# Designing a Three-Helix Minibinder Against a DUF4424 Domain

The target is a DUF4424 domain-containing protein from *Lysobacter*.

Target sequence: MTTAAPSAPDAARTKITVAGKNGVKLDVEFRYQAQARSVEVNYQLHNPDAAPPLAVFDRGDLHTVQIGRQKLGAIGQPGFVTEGADVEMLHAALPLPDPAPTSPPTPLAIKVAPGSTLSGRFESEIWSTTVPKRLRWCVGVMPFDEKFFDAPARSADGQVWSAPFAAAEAQQMLCTPWFDIAKGGFES

Starting binder sequence: NDKEAYLRELERLIENEGDVDDEDWEELLEYLIDNEEDLGFDPDWYLYITHAIRLIIIDRRRRR

A model of the two together, with the target as the first chain:
Amino acid sequence: MTTAAPSAPDAARTKITVAGKNGVKLDVEFRYQAQARSVEVNYQLHNPDAAPPLAVFDRGDLHTVQIGRQKLGAIGQPGFVTEGADVEMLHAALPLPDPAPTSPPTPLAIKVAPGSTLSGRFESEIWSTTVPKRLRWCVGVMPFDEKFFDAPARSADGQVWSAPFAAAEAQQMLCTPWFDIAKGGFES
Amino acid sequence: NDKEAYLRELERLIENEGDVDDEDWEELLEYLIDNEEDLGFDPDWYLYITHAIRLIIIDRRRRR
């Protein structure tokens, strides 16, 4: 008679799924590189058949493109929001800063059709003056509405749309749980 | 005001990045990060300017 072997202790979780509104699903994997103090993030964002087209704010801002620091349509470098040793990486439609910049950083988005999947990847150093202990990633999404977004520009990944700064209030943030750097995995 | 004048100077520097040496960009970023509370910038401005400086640093490291 054989008994079922006990499951191995859980390995550190480097993959997670984040649920959004309307059945949107974001699958994320972190690969942390301790010596470089950097992380590689791979993601797939699934927009189901029954959902409206989705705008995803992972394409940076127009000012960065205009000054040549990012190619139009590329997945941008994340922004960083830090509180102590907790570091949040952020891809979002950001609000207009106050006072307004001379060349405003208009948010850029890519559209994901119903039933489609967006695959993306970025790699970033962890920008912090203290030793980071936890990471997370947040990405902003919202239903696409052509009356809300400005005319598209072409890129390798399809059309890139400009959004008004009001998108910052309209978007849903899809955030991973905290990734514990020492353990090398997402907290459960 | 003095705070806005400082923000405009930072904006001028990111638009004219050649006026600043590589080591000075990294020191400026560290200063901004370490002194966020004391500087009292609008959080959205702070996010904007530190992100721009990070991109400059990244680009210069690629060119080495």
């Amino acid at each position: 008679m054989t008994t079922a072997a006990p499951s191995a202790p859980d390995a550190a979780r480097t993959k997670i799924t984040v649920a959004g509104k309307n059945g949107v699903k974001l699958d994320v994997e972190f690969r942390y590189q301790a010596q470089a103090r950097s992380v590689e993030v791979n993601y797939q964002l699934h927009n189901p058949d029954a959902a409206p087209p989705l705008a995803v704010f992972d394409r940076g801002d127009l000012h960065t493109v205009q000054i040549g620091r990012q190619k139009l349509g590329a997945i941008g470098q994340p922004g960083f929001v830090t509180e102590g040793a907790d570091v949040e990486m952020l891809h979002a439609a950001l609000p207009l800063p106050d006072p307004a910049p001379t060349s405003p950083p208009t948010p850029l988005a890519i559209k994901v059709a119903p039933g489609s999947t967006l695959s993306g990847r970025f790699e970033s150093e962890i920008w912090s003056t203290t030793v980071p202990k936890r990471l997370r990633w947040c990405v902003g999404v919202m239903p696409f509405d052509e009356k809300f977004f400005d005319a598209p520009a072409r890129s390798a990944d399809g059309q890139v749309w400009s959004a008004p700064f009001a998108a910052a209030e309209a978007q849903q943030m899809l955030c991973t749980p905290w990734f514990d750097i020492a353990k090398g995995g997402f907290e459960s | 005001n003095d705070k806005e004048a400082y923000l405009r100077e930072l904006e001028r520097l990111i638009e004219n990045e050649g006026d600043v040496d590589d080591e000075d960009w990294e020191e400026l970023l560290e200063y901004l990060i370490d002194n966020e509370e004391d500087l009292g910038f609008d959080p959205d401005w702070y996010l904007y300017i530190t992100h721009a400086i990070r991109l400059i640093i990244i680009d210069r490291r690629r060119r080495r």

Every structure and every outcome below was computed by a prediction model, not measured, and real binding may differ.

## The first helix and the 99–102 loop

The starting design was the first incumbent, the design each mutant had to beat. The first mutant carried E4→D + R8→K + L47→K. In the incumbent, E4 on helix 1 rested against target P99, R8 hydrogen-bonded to the backbone of target A100, and L47 on helix 3 only brushed target F80 and V81. The mutant was predicted to bind about as well, so the incumbent stayed. D4 lost its contact, while K8 and K47 made only glancing ones. The shorter aspartate probably reached less far, but these contacts seem to have carried little weight.

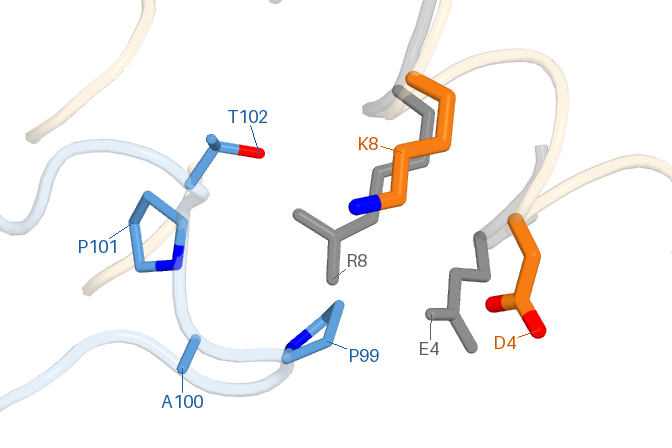
R8→K and E4→D beside target P99, A100, P101 and T102, with the old side chains in gray, the new ones in orange and the target's residues in blue. In every panel, a dashed line is a polar contact in that particular model; the text follows the consensus of the predictions, so the two can differ.

The next mutant, E15→Q + E17→D, changed the end of helix 1 and the loop after it. E15 had hydrogen-bonded to target H63, and E17 had formed a salt bridge with target R69. The mutant scored level with the incumbent, which was kept. Q15 merely grazed target S103, but D17 preserved the salt bridge, as expected of a residue with the same charge.

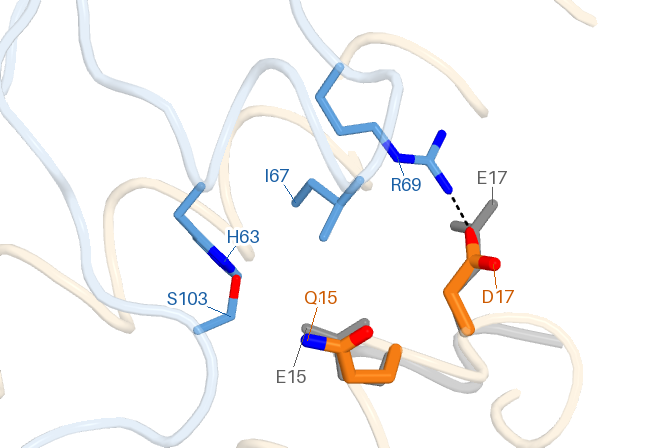
E15→Q and E17→D near target H63, I67, R69 and S103.

E11→H + D34→P + R54→M touched all three helices. E11 had lain against target P101 and T102, with hydrogen bonds to T102's side chain and backbone. D34 on helix 2 had hydrogen-bonded to target T129, and R54 on helix 3 had covered target F80 and W127. This mutant was a poorer predicted binder and was dropped. H11 kept only P101, P34 still touched T129, and M54 still covered F80 and W127. Proline fits poorly within a helix, which may have contributed, though the three mutations were not separated.

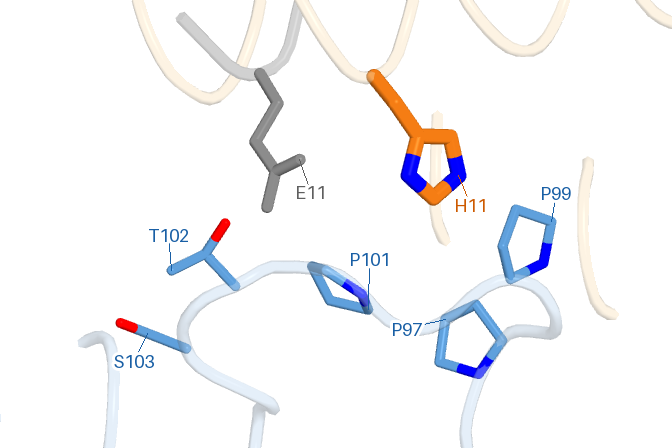
E11→H facing target P97, P99, P101, T102 and S103.

E11→T + D42→K returned to position 11 and added the loop before helix 3, where D42 had hydrogen-bonded to the backbone of target D98. E11's contacts were those already described. The predicted binding was essentially unchanged, and the incumbent remained. T11 held no lasting contact, whereas K42 formed a salt bridge with D98. That pairing of opposite charges may have offset the loss at 11.

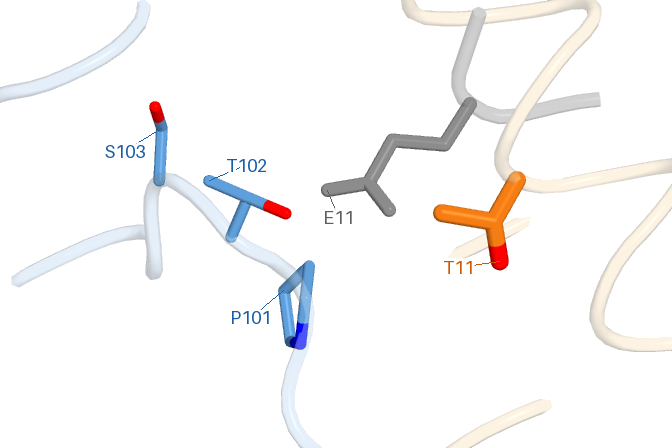
E11→T near target P101, T102 and S103.

In E11→R + W45→M + L47→H, the new position was W45 on helix 3, whose ring had lain across target P97, D98, P99 and P101 and hydrogen-bonded to P99's backbone. The mutant was expected to bind no better and no worse, and it was not carried forward. R11 lay against P99 and hydrogen-bonded to A100's backbone, M45 kept P97 and P99, and H47 reached target L94. The new contacts perhaps made up for those lost.

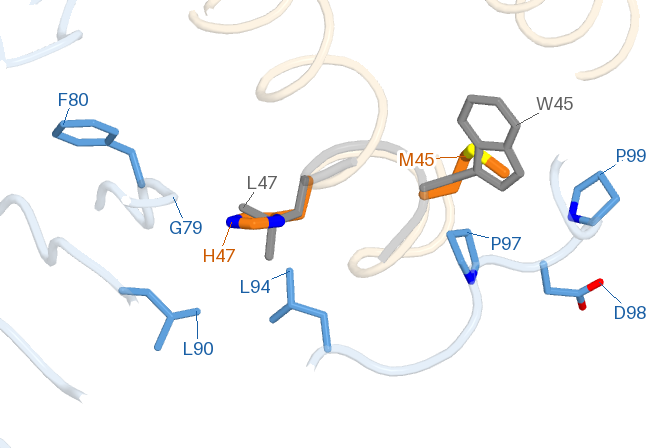
W45→M and L47→H against target G79, F80, L90, L94, P97, D98 and P99.

E11→P + E15→K + I57→F combined the two helix 1 positions with I57 on helix 3, which had rested against target W127. The mutant scored far below the incumbent and was rejected. P11 touched only P101, K15 lay against H63, and F57 still met W127. A proline inside helix 1 is a plausible cause, but the other two changes cannot be excluded.

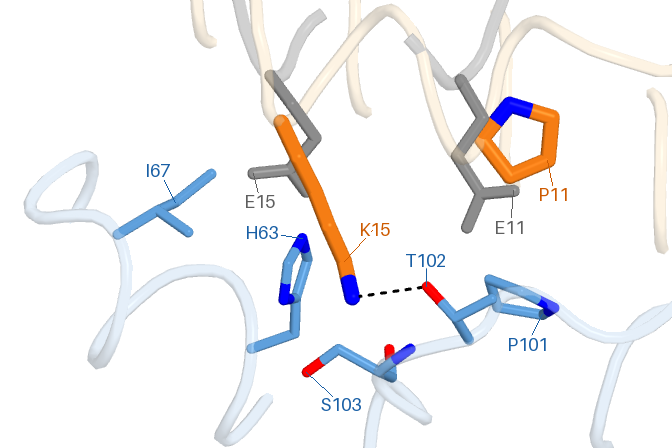
E11→P and E15→K beside target H63, I67, P101, T102 and S103.

## The third helix on the proline loop and W127

W45→S + Y48→W altered two neighboring aromatics on helix 3. W45 had covered the 97–101 stretch, and Y48 had lain against target P97, P101 and P105. The mutant ranked about even with the incumbent, which stood. S45 hydrogen-bonded to D98's backbone, while W48 kept all three prolines and added H63. The larger aromatic at 48 may have compensated for the one lost at 45.

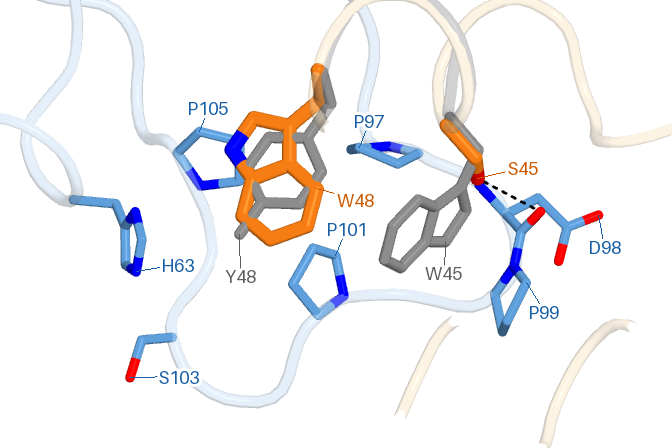
Y48→W and W45→S among target H63, P97, D98, P99, P101, S103 and P105.

Y48→E + R54→H replaced the same tyrosine, along with the arginine over target F80 and W127. It was predicted to be a much weaker binder, and the incumbent was retained. H54 still touched F80 and W127, but E48 kept only P105 and sat near target D61. Repulsion between two negative charges, where an aromatic had met prolines, is a likely contributor.

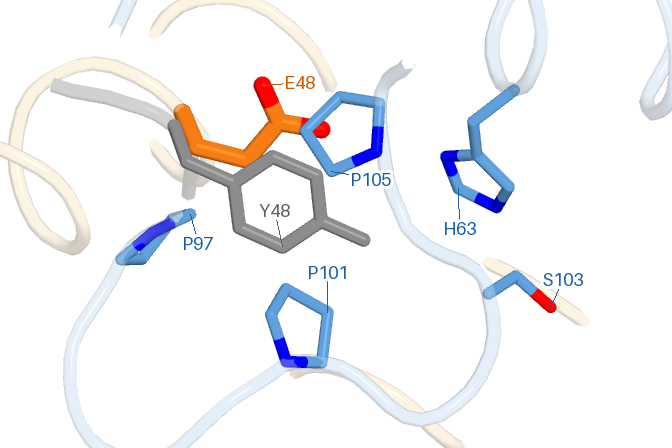
Y48→E near target H63, P97, P101, S103 and P105.

D42→R + R54→E paired the loop residue at D98 with the same arginine. Its predicted binding was far poorer, so neither mutation was kept. R42 gained a salt bridge with D98, and E54 still lay against F80 and W127, so the contacts do not explain the drop. Since D42→K had been tolerated in an earlier combination, suspicion falls on the reversed charge at 54, without proof.

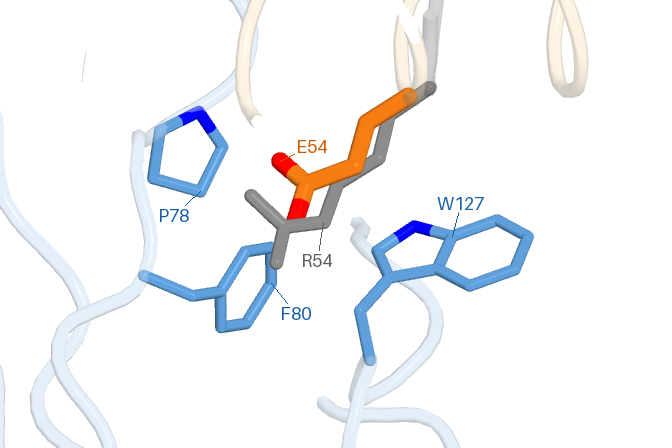
R54→E beside target P78, F80 and W127.

I14→K + L47→F + I57→T changed three hydrophobic residues. I14 on helix 1 had just brushed H63, L47 had skimmed F80 and V81, and I57 had rested against W127. The mutant scored far below the incumbent, which remained in place. The model did not settle on a reliable binding arrangement, so no new contacts can be read. Putting charged and polar side chains where isoleucines had been may have cost hydrophobic contact.

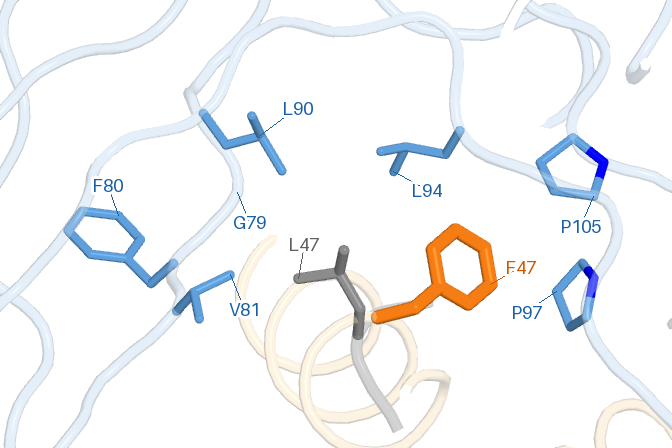
L47→F, with the mutant laid onto the earlier design's pose, near target G79, F80, V81, L90, L94, P97 and P105.

## Both ends of the first helix, with partners on the third

E4→I + E11→K + I57→L changed residues that had met P99, the P101–T102 pair and W127 respectively. It was a far poorer predicted binder and was discarded. I4 made no stable contact, K11 touched only P101, and L57 still met W127. D42 also lost its contacts with D98. Similar losses had been harmless in other mutants, so the contacts leave the size of this drop unexplained.

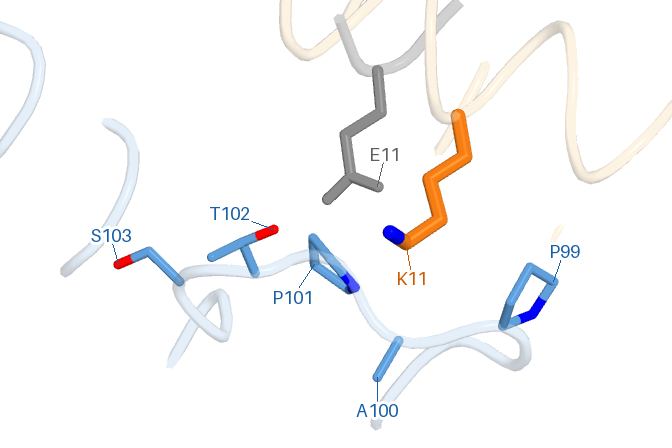
E11→K facing target P99, A100, P101, T102 and S103.

E4→Y + E17→N + D44→A included D44, at the start of helix 3, which had lain against target P95 and P97. E4 had met P99, and E17 had paired with R69. Predicted binding held steady, and the incumbent was unchanged. Y4 stayed on P99, N17 hydrogen-bonded to R69, and A44 still touched both prolines. Each site kept a version of its contact, which may be why little changed.

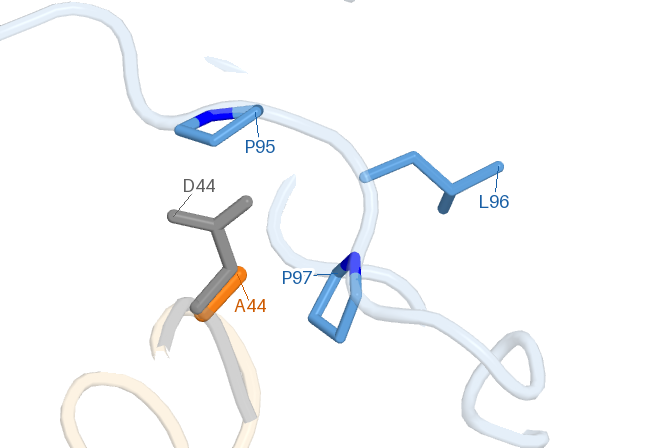
D44→A beside target P95, L96 and P97.

E17→T + W45→N weakened two anchors already met: the salt bridge to R69 and the tryptophan over the proline loop. The mutant was expected to be a much weaker binder and went no further. T17 only skimmed R69, and N45 kept P97 and a hydrogen bond to D98's backbone. Threonine has no charge to pair with arginine, and asparagine has no aromatic ring. Either loss could matter, and they were not separated.

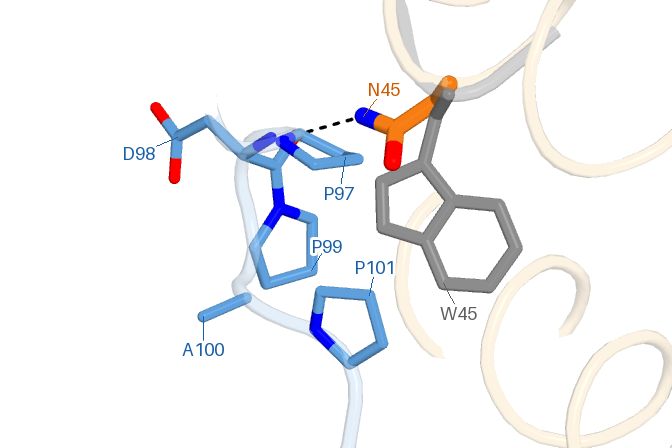
W45→N against target P97, D98, P99, A100 and P101.

E4→R + E11→M + R61→T reached the far end of helix 3, where R61 had formed a salt bridge with target E125. E4 and E11 had their usual contacts. The mutant scored below the incumbent and was set aside. R4 gained a salt bridge with D98 and M11 lay against P99 and P101, but T61 had no steady partner. Losing the charge pair with E125 may have outweighed those gains.

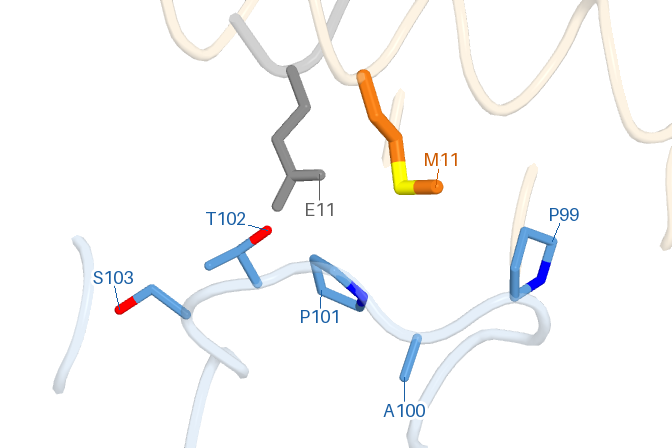
E11→M near target P99, A100, P101, T102 and S103.

## The loop before helix 3 and its first turns

E15→Q + D42→Y replaced the residue bonded to H63 and the one bonded to D98's backbone. The result was a predicted tie, and the incumbent was kept. Q15 hydrogen-bonded to T102, and Y42 moved its contact to P99. An aromatic ring suits a proline, which may have balanced the lost contact with D98.

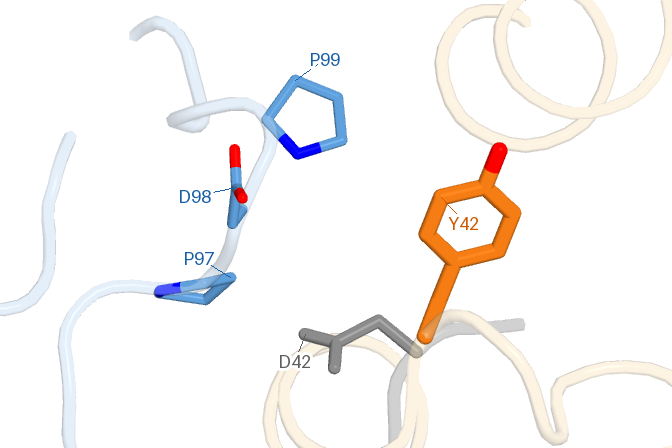
D42→Y beside target P97, D98 and P99.

D44→Y + H51→K changed two helix 3 residues. D44 had lain against P95 and P97, and H51 against target Q77. This mutant was a better predicted binder and became the incumbent, so both mutations were carried forward. Y44 kept both prolines and added L94, while K51 formed a salt bridge with D61. Aromatic contact and opposite charges probably helped, in unknown shares.

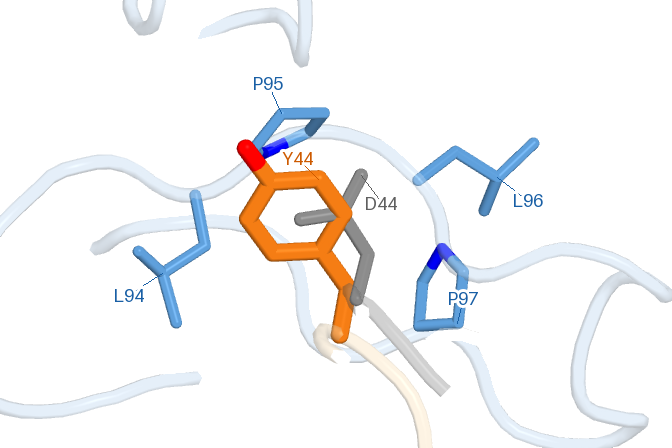
D44→Y among target L94, P95, L96 and P97.

## The R69 and H63 side of the interface

E15→D + D34→E + L55→E was built on Y44 and K51. In that incumbent, E15 only brushed target I67 and S103, D34 barely reached T129, and L55 on helix 3 lay against target T64, R69 and Q77. The mutant scored above the incumbent and replaced it, carrying all three mutations forward. E55 formed a salt bridge with R69, D15 hydrogen-bonded to H63, and E34 rested against T129. A negative charge facing R69 is a reasonable explanation, though the mutations came together.

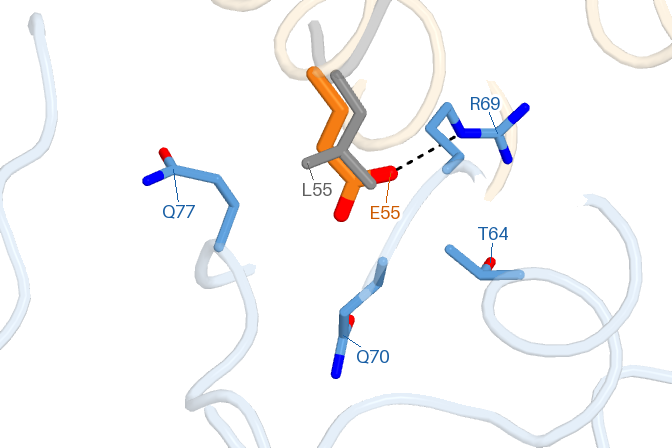
L55→E facing target T64, R69, Q70 and Q77.

This last mutant was the best design overall and a better predicted binder than the start. It combined E15→D, D34→E, D44→Y, H51→K and L55→E.

Final binder sequence: NDKEAYLRELERLIDNEGDVDDEDWEELLEYLIENEEDLGFDPYWYLYITKAIREIIIDRRRRR

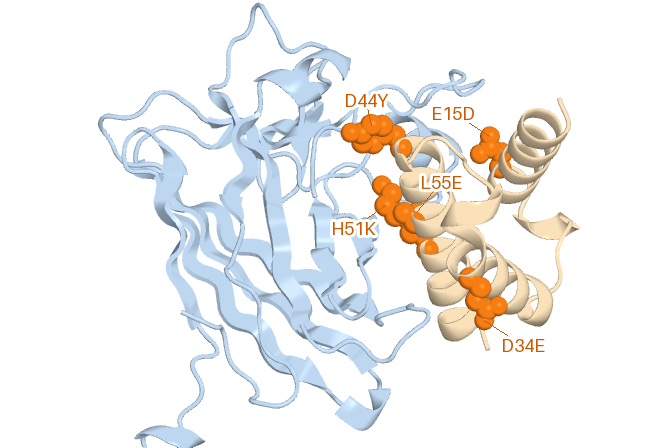
The whole final complex, with the target in pale blue, the binder in pale orange and the side chains that differ from the start as orange spheres.

## What this target wants from a binder

The predictions favor a helix 3 that sets aromatic residues against the target's proline-rich loop. Tyrosine at 44 belonged to an improved design, though alanine was tolerated there. At 48, tyrosine or tryptophan served, while glutamate, near target D61, appeared in a much weaker mutant. W45 made broad contacts, yet methionine and serine were tolerated in combinations, so it looks useful rather than indispensable.

Charge should complement the target. The predictions favor lysine at 51 facing D61, glutamate at 55 facing R69, and an acidic residue, or at least asparagine, at 17. R61 opposite E125 is worth keeping, though its loss was tested only alongside other changes.

Around W127, I57 and R54 are best left alone: every mutant that replaced either scored lower, even when the contact survived, but neither was ever changed by itself. On helix 1, position 11 accepted threonine and arginine in combinations, so E11's hydrogen bonds do not seem essential. Prolines within the helices are best avoided, since both mutants containing one fared worse. Positions 4 and 42 tolerated several side chains and seem less decisive.